Engineer: The target is a DUF3558 domain-containing protein from Roseobacteraceae, possibly just one domain of it: MLAASALPLLAEQFCELDESVRFACTFDGGAKAVEVCDAFWLDGDQAQYGFFRPGQPPELAITQDLASLYYTPWNGMGGEPWSSVTFNAPGGDYRYDVWSSGETGGITVMKGATEVATLTCDPGSVSHDLDALIERIETAQISP

The starting design is a 67-residue minibinder: SDEEEFLRMVDELAELLRPYGYTREEVEEAFRRSARKPFKELPPKARAKLFEAVYERLKREAERRLR

Which part of the target are we looking at?

Analyst: A mostly loop-built site comprising L9, the stretch from Q13 to E19, V21, E35, and F40 to L42. It mixes acidic and hydrophobic side chains. Every structure and binding effect here is computed, and none is measured. The starting design has no reliable placement on the target.

Engineer: What does R36K+A46Q+K49R+L50F do to that binder?

Analyst: The modelled interface deteriorates. Binder position 36 lies in a loop and the others in helix 3. With neither design docking convincingly, contacts cannot explain the difference.

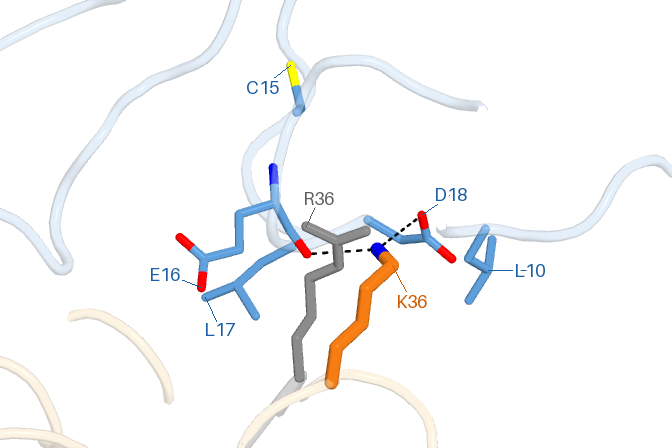
R36K near target L10 and C15 to D18, with the old binder overlaid on the new pose; close-ups show old side chains in gray, new ones in orange and target residues in blue. Throughout, dashed lines are the polar contacts of just the one model drawn; the discussion ignores those that don't recur across predictions.

Engineer: And R36H alone?

Analyst: It is predicted to weaken binding relative to the start. Histidine is shorter than arginine and mostly neutral, but the placement is again too uncertain to supply a reason. The starting design remains the current lead.

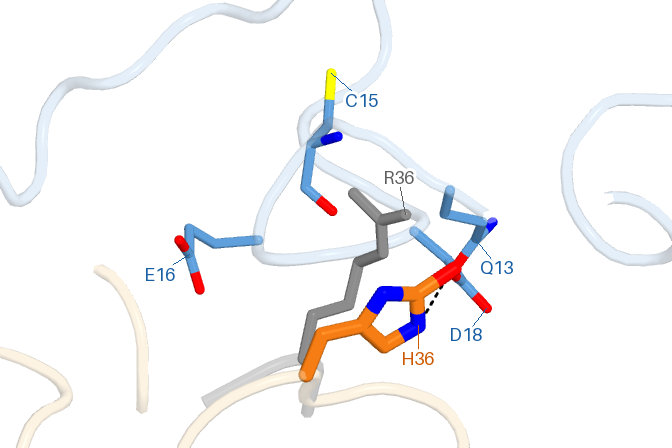
R36H near target Q13, C15, E16 and D18, with the old binder overlaid on the new pose.

Engineer: What about P43S+K45N?

Analyst: The modelled interface improves, and this becomes the current lead. A defined pose appears, with binder loop residue S43 hydrogen-bonding to target E16 through both backbone and side chain. Proline has neither a backbone NH nor a hydroxyl to offer. In helix 3, N45 rests against target W41. Either substitution, or both, could account for the gain.

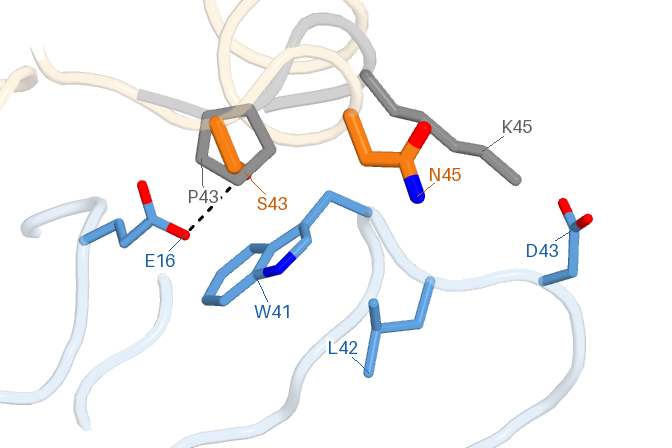
P43S and K45N with target E16, W41, L42 and D43.

Engineer: How does A53V fare in helix 3?

Analyst: It is predicted to strengthen binding and is carried forward. Alanine reaches only target E19, whereas valine also meets F40, plausibly adding hydrophobic contact with the ring. The binder's loop gains too: R36 now touches target C15 and forms a salt bridge with D18, and K37 meets F14.

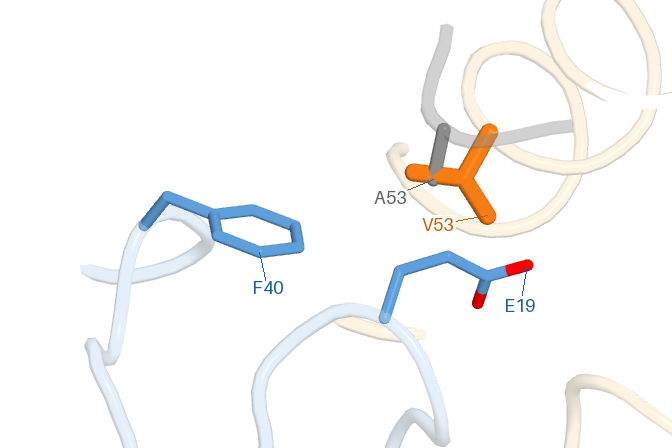
A53V with target E19 and F40.

Engineer: Suppose we add R36Y+L42F+S43L+V53M.

Analyst: The modelled interface deteriorates sharply, and the pose becomes unreliable. In the current lead, binder R36 lies along target Q13 and C15 to D18, with salt bridges to D18 and E35. Binder L42 and S43 meet target E16, and V53 covers E19 and F40. Tyrosine gives up the charge, leucine gives up the hydroxyl, and the other two add bulk, so several causes are possible.

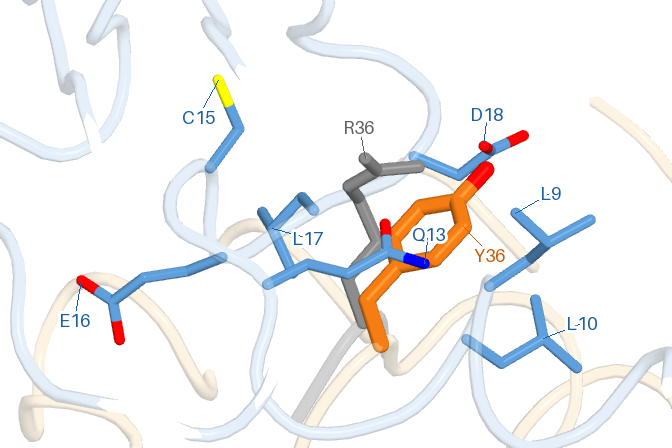
R36Y near target L9, L10, Q13 and C15 to D18, with the variant overlaid on the earlier pose.

Engineer: What happens with L13A+V53A?

Analyst: Predicted binding weakens. Back as alanine, binder position 53 keeps target E19 but loses F40, which fits the earlier gain from valine. Position 13 in helix 1 has no consistent target contact either way, although shrinking it could affect the binder's fold.

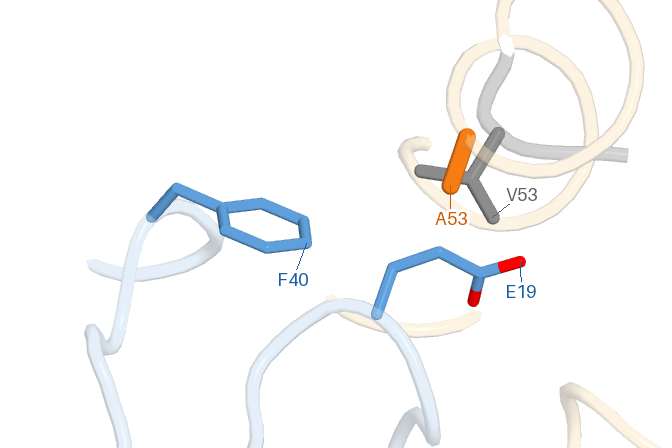
V53A with target E19 and F40.

Engineer: And A46D+L50F, both in helix 3?

Analyst: That pair is predicted to weaken binding greatly, leaving no dependable pose. Binder A46 ordinarily sits against target E16 and W41, and L50 against L17. Aspartate would bring a negative charge beside E16, and phenylalanine may crowd L17. Their effects cannot be separated here.

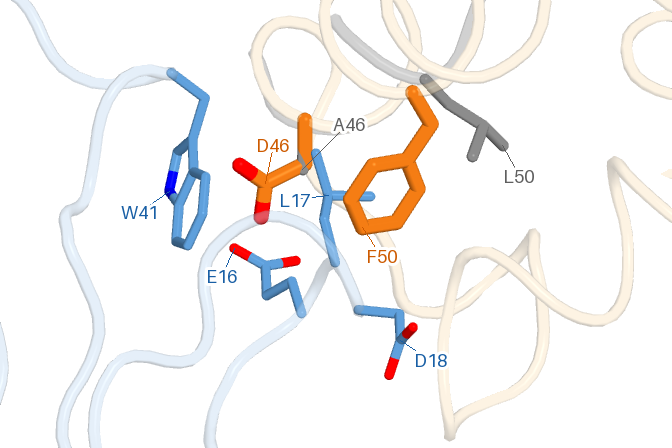
A46D and L50F near target E16, L17, D18 and W41, with the variant overlaid on the earlier pose.

Engineer: How about R36K+A46P?

Analyst: The modelled interface deteriorates. Lysine keeps the backbone hydrogen bond to target E16 and the salt bridge to E35. It loses the D18 bridge, the hydrogen bonds to Q13 and C15, and contact with V21. Proline still meets target E16 and W41 and adds L17, but binder L50 loses L17, K37 loses F14, and N45 loses a hydrogen bond to the W41 backbone. Both lysine's smaller tip and proline's constrained backbone could contribute.

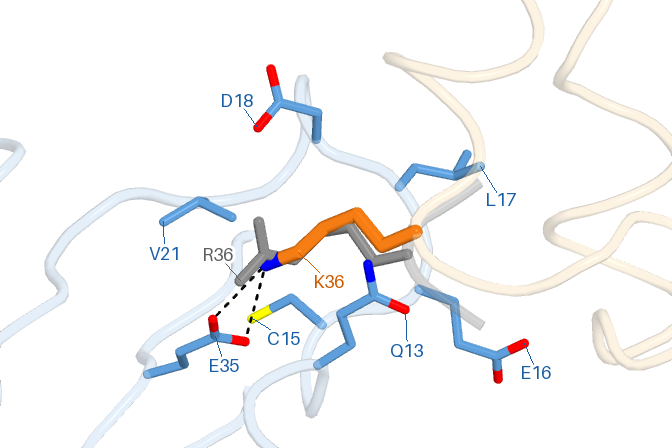
R36K with target Q13, C15 to D18, V21 and E35.

Engineer: What does V53K do?

Analyst: It is predicted to weaken binding. Lysine touches the same target residues as valine, E19 and F40, so contacts alone do not explain this. No salt bridge to E19 appears, and a compact nonpolar group may simply suit that spot better than a flexible charged one.

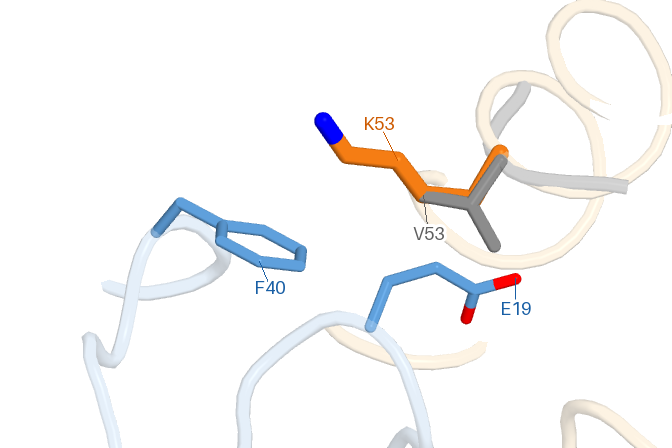
V53K with target E19 and F40.

Engineer: And A46G?

Analyst: Here the modelled interface deteriorates. Alanine nestles against target E16 and W41, while glycine only grazes those two and L17. Removing the methyl group probably leaves a gap, and glycine may also loosen helix 3.

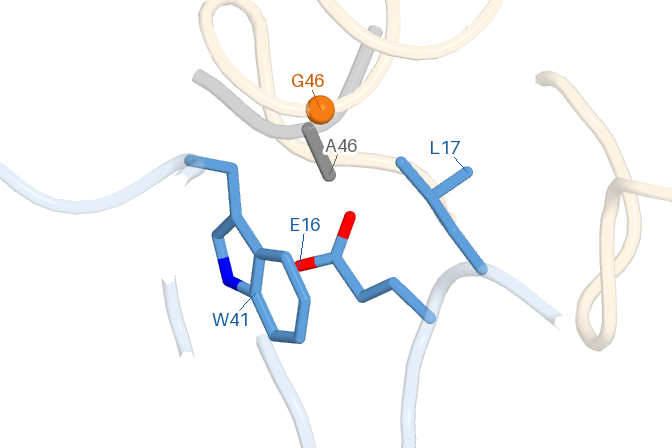
A46G with target E16, L17 and W41.

Engineer: What comes of R36K+K37R+N45R+A46Q?

Analyst: A large deterioration of the modelled interface, with no trustworthy placement. The substitutions disturb two areas at once: binder R36 and K37 along the target's Q13 to D18 stretch, and N45 and A46 against W41. Longer side chains may not fit beside W41, though none is isolated. Extra positive charge is evidently not enough, even at an acidic site.

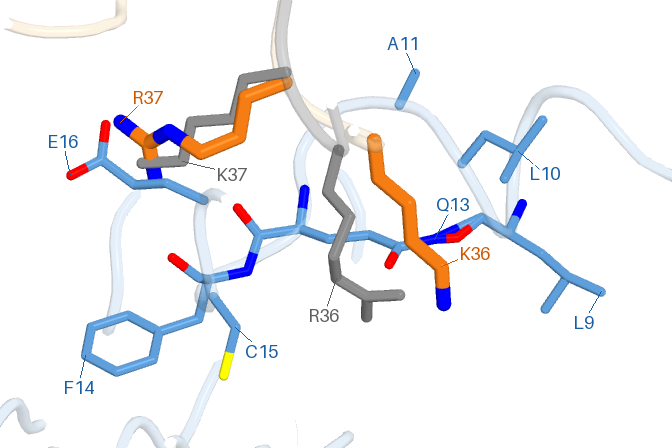
R36K and K37R near target L9 to A11 and Q13 to E16, with the variant overlaid on the earlier pose.

Engineer: What about F31L+R36H+V54A?

Analyst: This variant is predicted to strengthen binding and becomes the current lead. Binder H36 keeps arginine's contacts with target Q13, C15 to D18 and V21, including the backbone hydrogen bond to E16. The salt bridges go, and it hydrogen-bonds to E35 instead, so a full positive charge seems dispensable. Positions 31 in helix 2 and 54 in helix 3 make no lasting target contact but could adjust the fold. R36H alone scored as a setback in the undocked starting design, so either the background or these companions may matter.

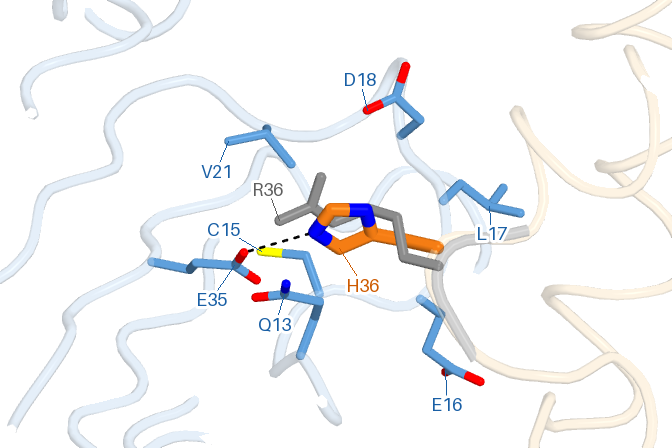
R36H with target Q13, C15 to D18, V21 and E35.

Engineer: How does L42F do by itself?

Analyst: Predicted binding weakens drastically, and the pose is no longer reliable. Binder L42 lies against target E16, right beside S43 and its hydrogen bonds. A rigid, wider ring probably cannot fit there. It may also have contributed to the earlier loss in the variant containing it.

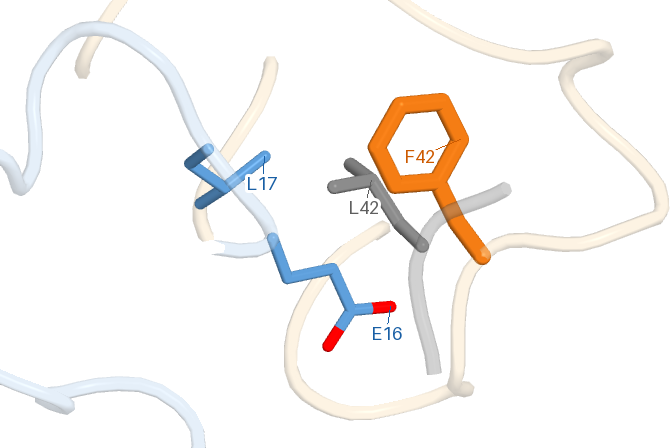
L42F with target E16 and L17.

Engineer: And L16V in the binder's helix 1?

Analyst: The modelled interface is essentially unchanged, so the current lead stays. Neither side chain consistently reaches the target. Elsewhere, binder E41 no longer sits near the like-charged target E12, while N45 loses its hydrogen bond to the W41 backbone. Those shifts might offset each other.

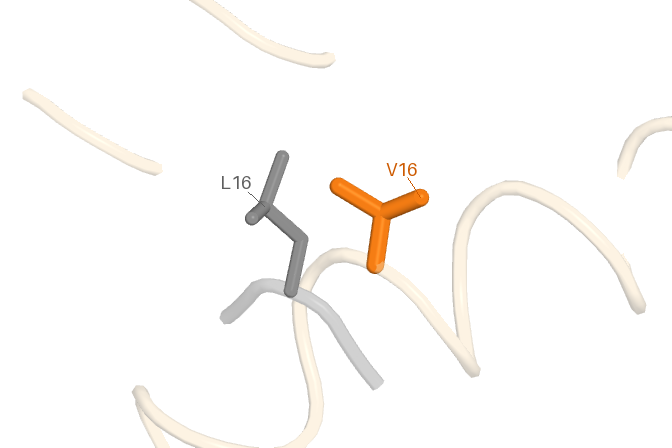
L16V, with no target residue close enough to be drawn.

Engineer: What about L16V+E25D+K37I+L66A?

Analyst: The modelled interface improves, and all four are carried forward. Only binder position 37 contacts the target directly: lysine touches Q13 and F14, whereas isoleucine touches Q13 and E16. Binder R33 gains a salt bridge to target D18, and the close approach of binder E41 to target E12 disappears. K37I is a plausible contributor, but indirect help from the others, including D25 in helix 2 and A66 in helix 3, cannot be excluded.

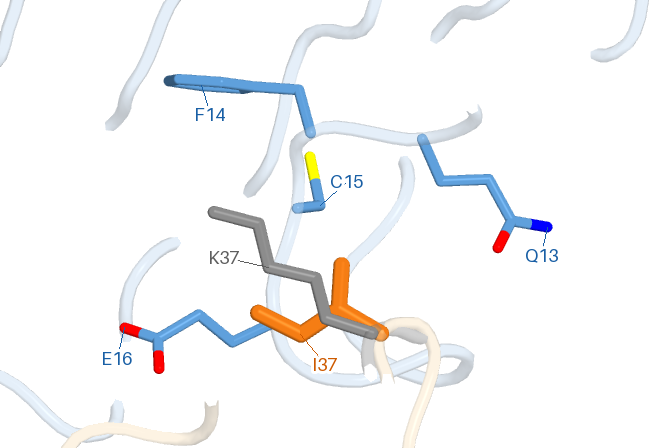
K37I with target Q13, F14, C15 and E16.

Engineer: What does N45Y do?

Analyst: It is predicted to weaken binding substantially. Tyrosine keeps asparagine's contact with target W41 and adds L42, so the contacts do not account for the loss. Perhaps the large ring is awkward to accommodate at this end of helix 3. Touching more residues does not guarantee a better fit.

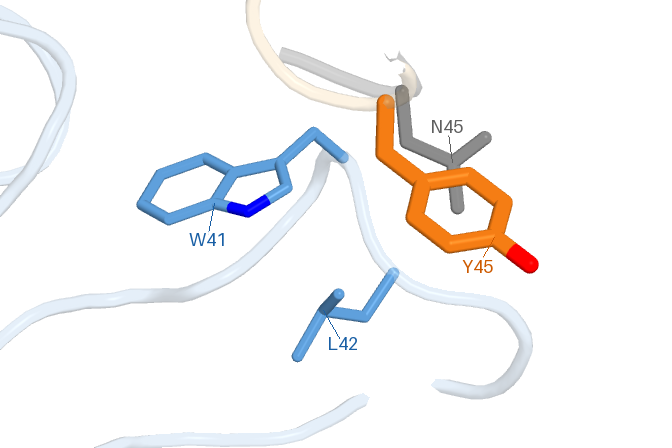
N45Y with target W41 and L42.

Engineer: And E41D in the binder's loop?

Analyst: Predicted binding stays about level, and the current lead is kept. Glutamate only brushes target L9 and E16, and aspartate just E16. Shortening such a peripheral side chain while keeping its charge apparently matters little.

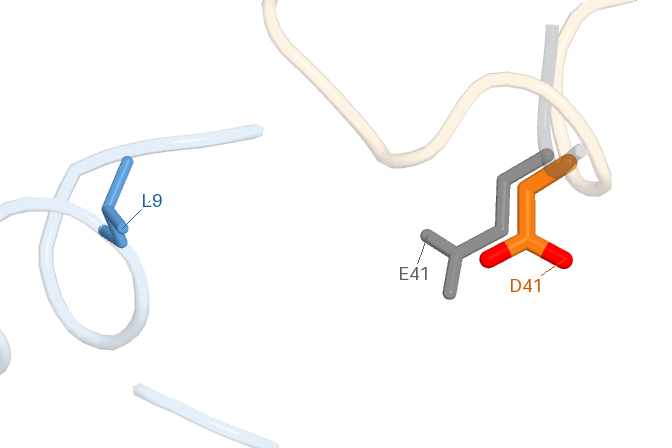
E41D with target L9.

Engineer: Which design comes out best overall?

Analyst: The one carrying L16V+E25D+F31L+R36H+K37I+P43S+K45N+A53V+V54A+L66A. Its modelled interface is greatly improved over the start and is confidently placed.

Its sequence is: SDEEEFLRMVDELAEVLRPYGYTRDEVEEALRRSAHIPFKELSPNARAKLFEVAYERLKREAERRAR

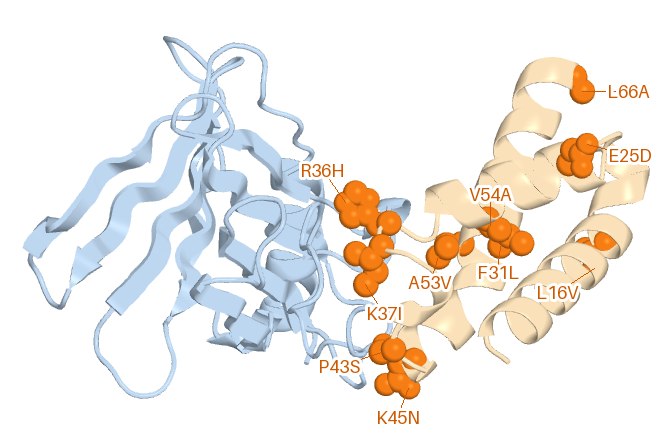
The whole final complex, with the target in pale blue, the binder in pale orange and side chains that differ from the start as orange spheres.

Engineer: So what does this target want from a binder?

Analyst: The predictions favor a loop that follows the target's Q13 to D18 stretch. Binder H36 lies along it, pairing backbones with E16 and hydrogen-bonding to E35, and arginine also serves there. Target E16 is a hub, with binder I37 and L42 against it and the small, polar S43 donating hydrogen bonds.

Helix 3 does best with modestly sized side chains: N45 at target W41, A46 among E16, L17 and W41, L50 at L17, and V53 at E19 and F40. Binder K49 lies across F40 and W41. Around the acidic D18 and E19, binder R33 and R57 supply salt bridges and S34 supplies hydrogen bonds, although these three are never varied.

The predictions argue against phenylalanine at binder position 42, tyrosine at 45, glycine at 46, and alanine or lysine at 53. Lysine at 36, phenylalanine at 50, and aspartate, glutamine or proline at 46 are also suspect, but appear only alongside other substitutions. Overall, they favor close fit and well-placed hydrogen bonds over added bulk or indiscriminate positive charge.